User: The target is an XRE family transcriptional regulator from Pseudomonadota.

Target sequence: MITGSQCRAARALVEISRSMLAKRAGVDLISIERFENITGSLVKREMQDVKRALEELGAVFIPENGAGHGVRLKFSNVAAERIAQLECEGGIVANDRVP

Starting nanobody, numbered sequentially: QVQLVESGGGLVQAGGSLRLSCAASGRTDDILIMGWYRQAPGKQRELVAAIMNQRLRYYGDFVKGRFTISRGNAKNTVYLQMNSLSVEDTAVYYCAAIDPSSRSLDPSDSGSYDYWGQGTQVTVSS

In silico complex, binder last:
Amino acid sequence: MITGSQCRAARALVEISRSMLAKRAGVDLISIERFENITGSLVKREMQDVKRALEELGAVFIPENGAGHGVRLKFSNVAAERIAQLECEGGIVANDRVP
Amino acid sequence: QVQLVESGGGLVQAGGSLRLSCAASGRTDDILIMGWYRQAPGKQRELVAAIMNQRLRYYGDFVKGRFTISRGNAKNTVYLQMNSLSVEDTAVYYCAAIDPSSRSLDPSDSGSYDYWGQGTQVTVSS
Repeated sequence: MITGSQCRAARALVEISRSMLAKRAGVDLISIERFENITGSLVKREMQDVKRALEELGAVFIPENGAGHGVRLKFSNVAAERIAQLECEGGIVANDRVP
Repeated sequence: QVQLVESGGGLVQAGGSLRLSCAASGRTDDILIMGWYRQAPGKQRELVAAIMNQRLRYYGDFVKGRFTISRGNAKNTVYLQMNSLSVEDTAVYYCAAIDPSSRSLDPSDSGSYDYWGQGTQVTVSS
């Protein structure tokens, strides 16, 4: 289950229009607009299809019992590689040139 | 209808650099994901790089930080900056794009890509 606010945030993060989201999810554009503006709701199947389309494009929905509500982009293989490299090297150590 | 046209291929000495460009034309407002694949003689086509949005980039394991994919401001052009080239990089490089109606939007799966360019030859001499 996602909220209209999470849908709007995810769509901005993955950089697609409502029209493109509607096309990919197979959900009526006006229904998505109302959902995002908190003036309507989606039925369960529609919400699942919208969520799936956004996840395909890299959105990760953060459950409310974590650090609050939210959405982030998943790590690309480049970003994951850089994070793992820093963790293995122990970061910046003595004689540090970074302020 | 989406047409992809590559440019920037050619002959380069090992250790050198090339920049490939791919311009998409036609119904480009439907293009969410673009990338580069390559095929060397006797080998299967393999992912070089893909870009899903301005921030999500995917690279083949052999790239090892030597190549960078980027997308132009209009989002219908992608670039591949190739540095530290070696003989093993000799191949035909193909631009590819995923239609938003594709069954899969997985940028690392060549079966996801609906549109392919004719390819540009990159030859690295020792």

All structures and outcomes here come from computed predictions of the interface, not from measurements. What does the binder swap P100I do?

Expert: The predicted effect is positive. In CDR3, P100 rests against target M20 and makes a backbone hydrogen bond to target R24. Isoleucine keeps both and also lies against target K23 and R24, whose long carbon stems probably suit a nonpolar neighbor. Although the pose shifts and binder K75 loses its salt bridge to target E15, this design becomes the parent for further swaps.

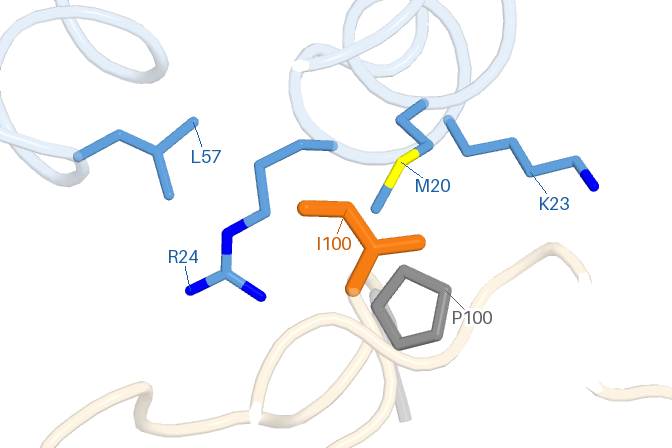
P100I beside target M20, K23 and R24, with the old binder overlaid on the new pose, the old side chain gray, the new one orange and target residues blue. Throughout, dashed lines are the polar contacts of just the one model drawn; the text follows the consensus of the predictions, so the two can differ.

User: What about L105R?

Expert: This design is expected to be a much weaker binder than the parent. In CDR3, L105 sits against target R24, E56 and L57; with arginine, no reliable pose emerges. A long, charged side chain may fit poorly between target L57 and the positive R24.

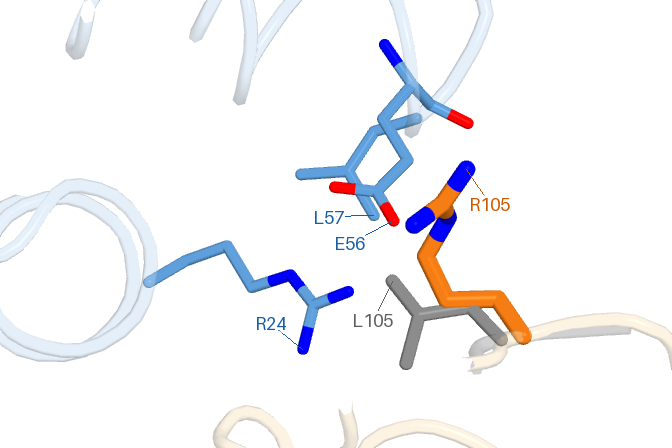
L105R overlaid on the parent's pose, near target R24, E56 and L57.

User: And D29M, R57L and S102D together?

Expert: Their predicted effect is negative. In the parent, D29 grazes target M20, R57 has no lasting contact, and S102 makes a backbone hydrogen bond to target R24. The new design cannot be placed with confidence, and no single swap can be blamed.

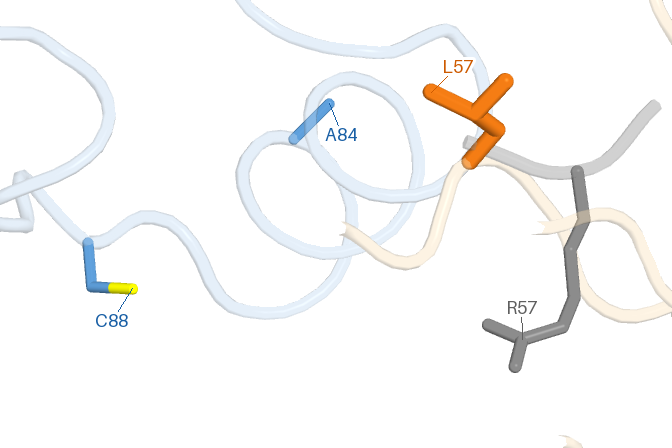
R57L with target A84 and C88.

User: How does I100P with R103P fare?

Expert: A weaker binder is expected. This undoes the earlier isoleucine swap and replaces R103, which only brushes target R24. The new pose is uncertain, but the prolines might cost packing or restrict the shape of CDR3.

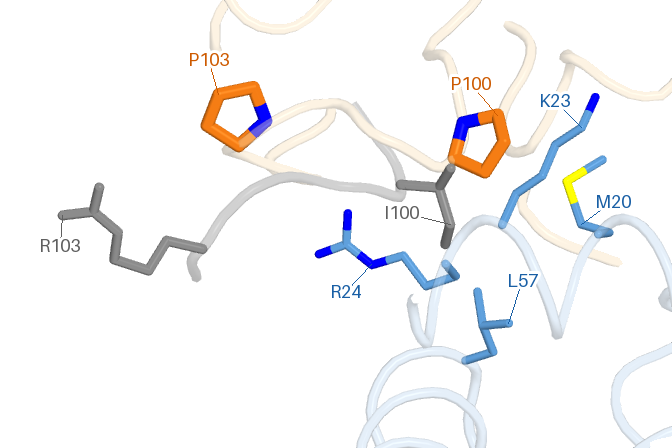
I100P and R103P near target M20, K23 and R24.

User: What happens with I100Y, S102W and R103A?

Expert: The predicted effect is strongly negative. All three parent residues lie by target R24, with I100 also covering target M20 and K23. Two bulky aromatic rings may crowd this helical patch, though there is no dependable pose to confirm it.

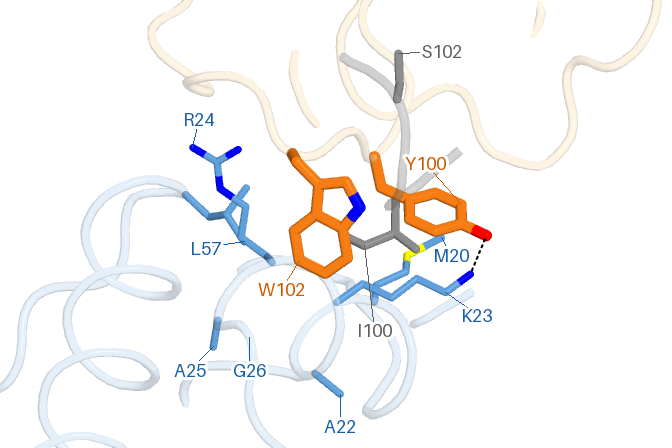
I100Y and S102W around target M20, K23 and R24.

User: And I100P paired with G111S?

Expert: This is expected to bind more weakly. Proline keeps the contact with target M20 and the backbone bond to R24, but gives up the packing against target K23 and R24. Binder position 111 has no steady contact either way. In the shifted pose, CDR2 gains contacts with target E15 and K74, apparently too little to compensate.

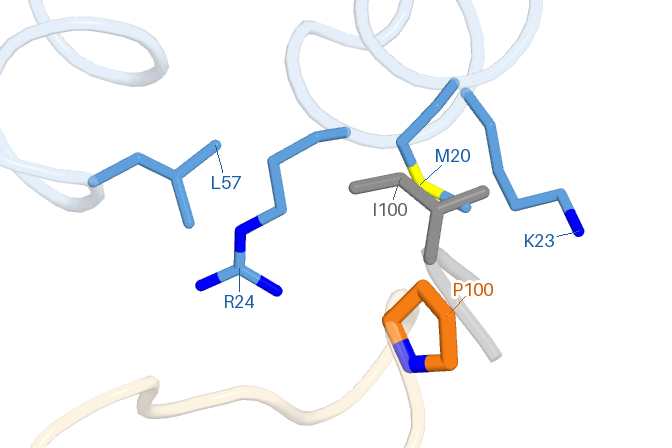
I100P facing target M20, K23 and R24.

User: What do Y59L and I100R do?

Expert: They have a large negative predicted effect, and the binder's placement becomes uncertain. The parent's Y59 has no stable target contact, whereas I100 lies against target M20, K23 and R24. Arginine there would bring positive charge to an already positive patch, a plausible cause.

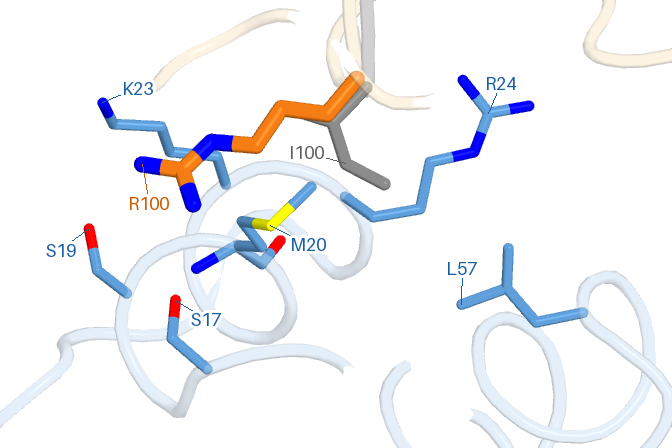
I100R overlaid on the parent's pose, by target M20, K23 and R24.

User: And Y59V with I100R?

Expert: Again, a much weaker binder is expected, with no trustworthy pose. Both designs replace the isoleucine facing target K23 and R24, which fits charge repulsion. However, both also remove binder Y59, so the arginine's role is not isolated.

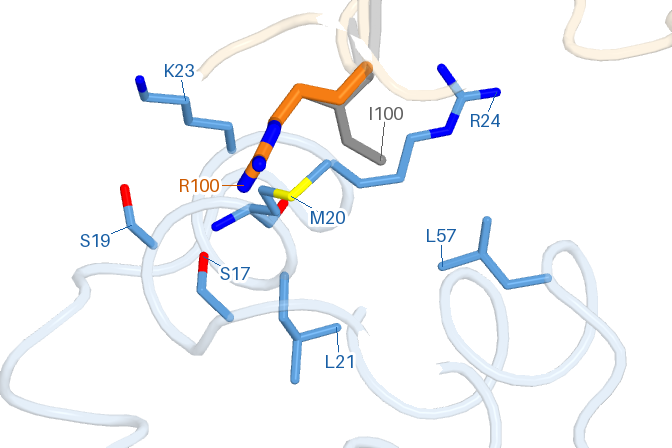
I100R from this design, placed on the parent's pose near target M20, K23 and R24.

User: What about R55Y and R57T in CDR2?

Expert: The predicted effect is positive. Binder R55 only grazes target E15, while Y55 settles against target L73 and L86 and makes a backbone hydrogen bond to R82. An aromatic ring plausibly suits those leucines. Binder T57 brushes target R82, where R57 had no steady partner, and the pose shifts to bring binder M52 against target V14. Both swaps join the parent, their separate contributions unknown.

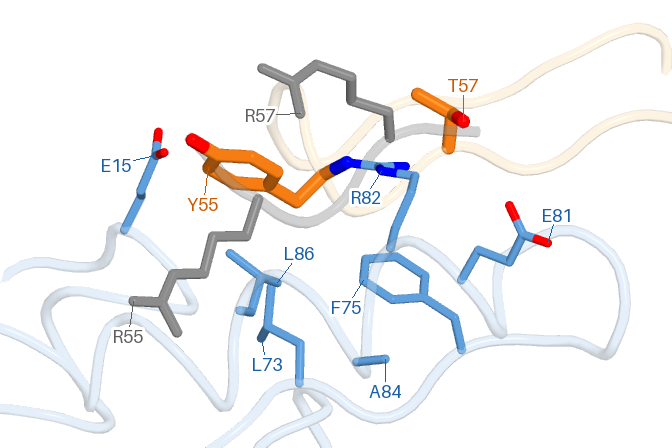
R55Y and R57T among target E15, L73, R82 and L86.

User: How about M52Q, R103K and L105I?

Expert: This design is expected to be a stronger binder. In CDR2, M52 leans on target V14 and L57, whereas Q52 hydrogen bonds to their backbones, showing that even nonpolar residues offer polar partners. Binder I105 contacts target E56 and L57, where leucine contacted R24 and E56. Binder K103, like the arginine before it, just skims target R24. The three swaps share the credit and are carried forward.

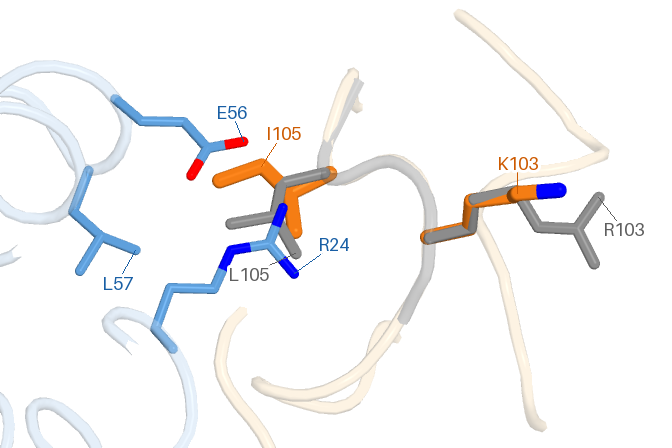
L105I and R103K beside target R24, E56 and L57.

User: What does N53G do alone?

Expert: The predicted effect is about neutral, so the parent stays. Binder N53 hydrogen bonds to the backbone of target L13 and rests on E15, which glycine hardly reaches. As the pose shifts, binder Q54 and Y55 gain backbone hydrogen bonds to target E15, and Y55 moves from target L73 onto E15. Binder L32 loses target M20, and binder K75 loses the salt bridge to E15 that it has in this parent. Gains and losses seem to cancel.

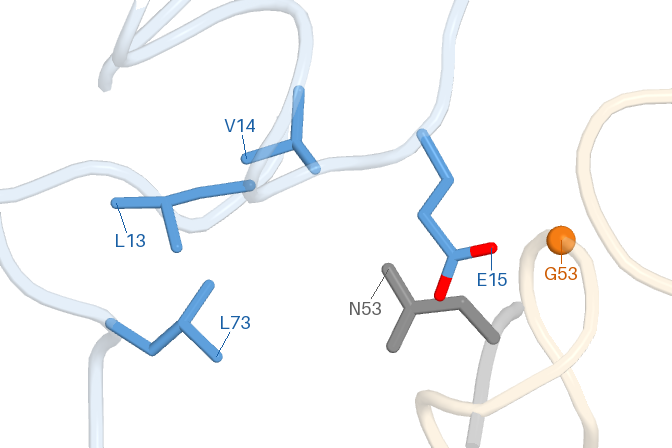
N53G near target L13, V14 and E15.

User: And N53G together with L56I?

Expert: Here the predicted effect is positive, and both swaps enter the parent. Binder L56 touches target L73, while I56 reaches both V14 and L73. The contacts around target E15 rearrange much as with N53G alone, but binder L32 keeps target M20. Since glycine alone changes little, the gain likely comes from isoleucine's branched shape fitting this nonpolar patch, at least alongside G53.

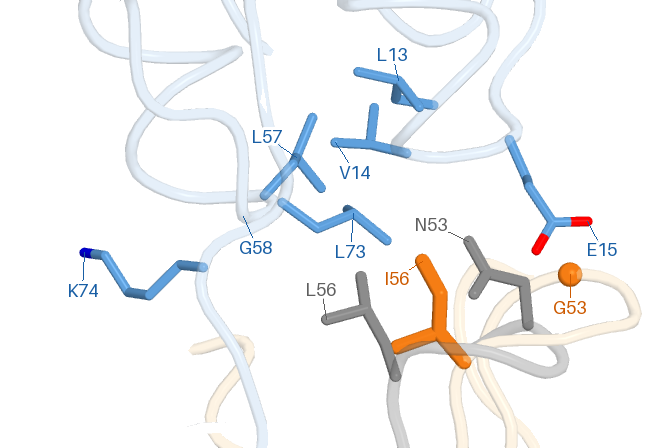
L56I and N53G with target V14, E15 and L73.

User: What about Q54R and I100V?

Expert: The pair is expected to give a weaker binder. Binder position 54 keeps its backbone bond to target E15. The smaller V100 keeps its backbone bond to target R24 but no longer packs against that residue, and binder L32 loses target M20. Those losses may outweigh the new contacts between binder I56 and target E15, though neither swap is tested alone.

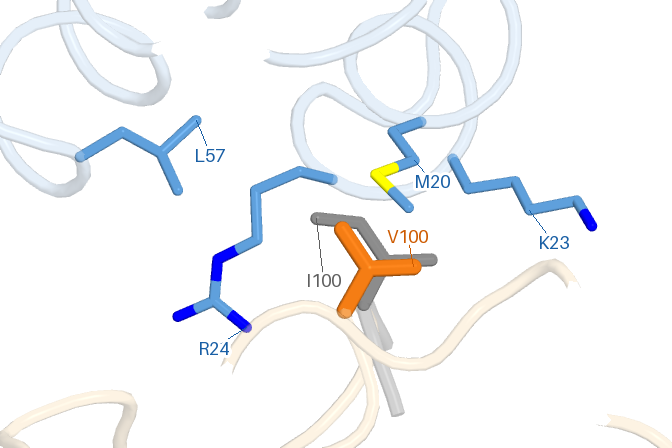
I100V beside target M20, K23 and R24.

User: How do L32G, Q54N and Y55D turn out?

Expert: Their predicted effect is strongly negative. In CDR1, glycine removes the side chain that lay against target M20 and L57. Binder positions 54 and 55 lose their backbone bonds to target E15, and D55 puts a negative charge beside that glutamate. The pose shifts, and binder I100 slips off target K23. Lost packing and repulsion probably both contribute.

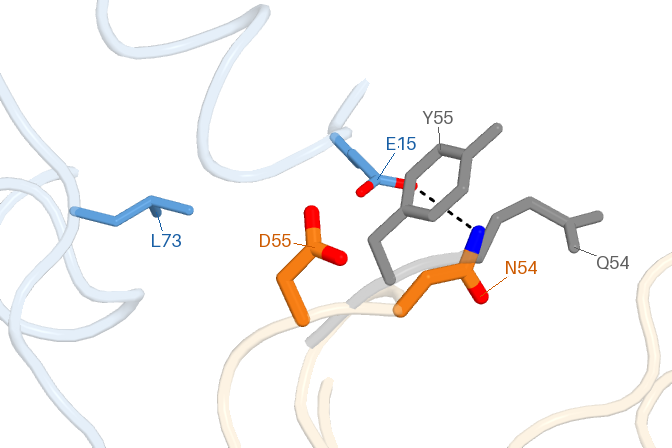
Y55D and Q54N near target E15 and L73.

User: What does S101T change?

Expert: Predicted binding is essentially unchanged, and the parent is retained. Serine and threonine at this CDR3 position both just brush target K23 and R24, so the added methyl group seems to find little to do.

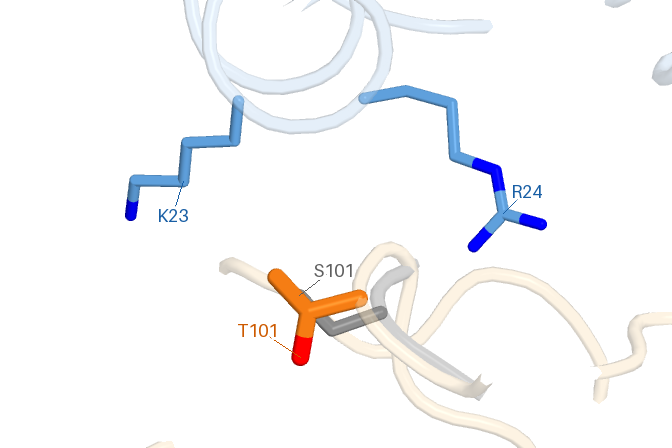
S101T next to target K23 and R24.

User: And I31R?

Expert: A much weaker binder is expected. Both isoleucine and arginine at this CDR1 position make only glancing contact with target M20, so the contacts do not explain the result.

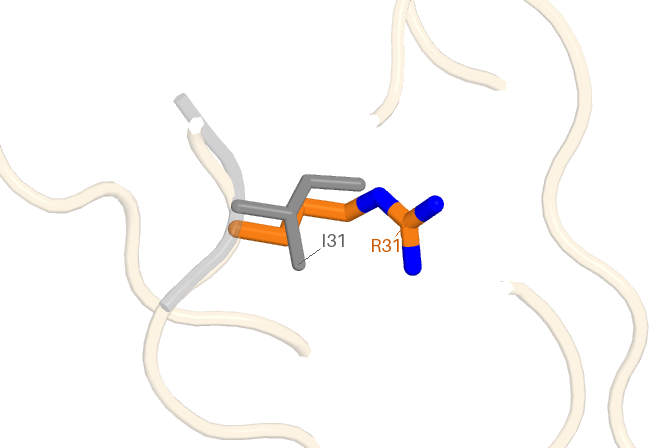
I31R, with no target residue close enough to be drawn.

User: What about L32M, G53H and Y55H?

Expert: The predicted effect is large and negative. Binder M32 keeps target M20 and L57 and adds I16. Binder H53 presses on target E15, and H55 adds a hydrogen bond to it while keeping tyrosine's contacts. The only contact lost is between binder I105 and target E56, which hardly accounts for such a drop. More contacts need not make a better design.

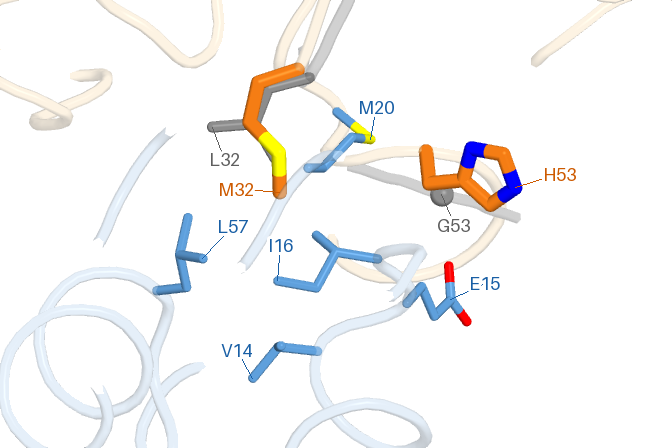
L32M and G53H among target E15, I16, M20 and L57.

User: And L32T with G53D?

Expert: This design is expected to bind far more weakly, and its pose is unresolved. Threonine offers less nonpolar surface than leucine for target M20 and L57, while aspartate would add negative charge where glycine skims target E15. Either could be responsible.

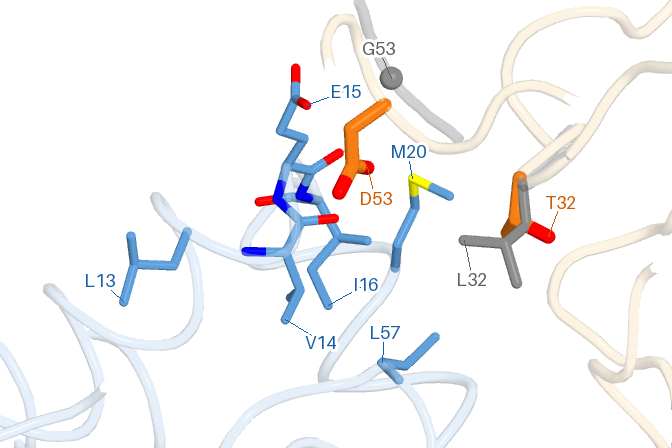
L32T and G53D overlaid on the parent's pose, near target E15, M20 and L57.

User: Which design is best overall, and what does this target want from a binder?

Expert: The best design carries M52Q, N53G, R55Y, L56I, R57T, P100I, R103K and L105I. It is expected to be a much stronger binder than the starting nanobody, with moderate confidence in its predicted interface.

Its sequence: QVQLVESGGGLVQAGGSLRLSCAASGRTDDILIMGWYRQAPGKQRELVAAIQGQYITYYGDFVKGRFTISRGNAKNTVYLQMNSLSVEDTAVYYCAAIDISSKSIDPSDSGSYDYWGQGTQVTVSS

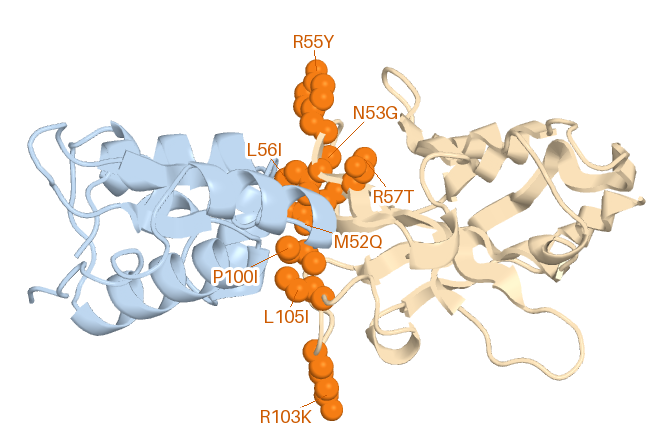
The final complex, with the target pale blue, the binder pale orange and side chains that differ from the start as orange spheres.

The predictions favor medium-sized, branched nonpolar side chains at the main packing sites. Binder I100 covers target M20, K23 and R24; binder L32 meets target M20 and L57; binder I105 rests on target E56 and L57; and binder I56 spans target V14 and L73.

Polar contacts complete the modelled interface. Binder Q52 offers an amide to the backbones of target V14 and L57, and binder D30 forms a salt bridge with target K23. With glycine at 53, binder Q54 and Y55 make backbone hydrogen bonds to target E15, as binder I100 and S102 do to target R24.

The predictions disfavor arginine at binder positions 31 and 105, and prefer isoleucine to proline at 100. Designs with several swaps also argue, less directly, against valine, tyrosine or arginine at 100, against replacing binder L32, and against acidic residues or histidines at 53 and 55, beside target E15.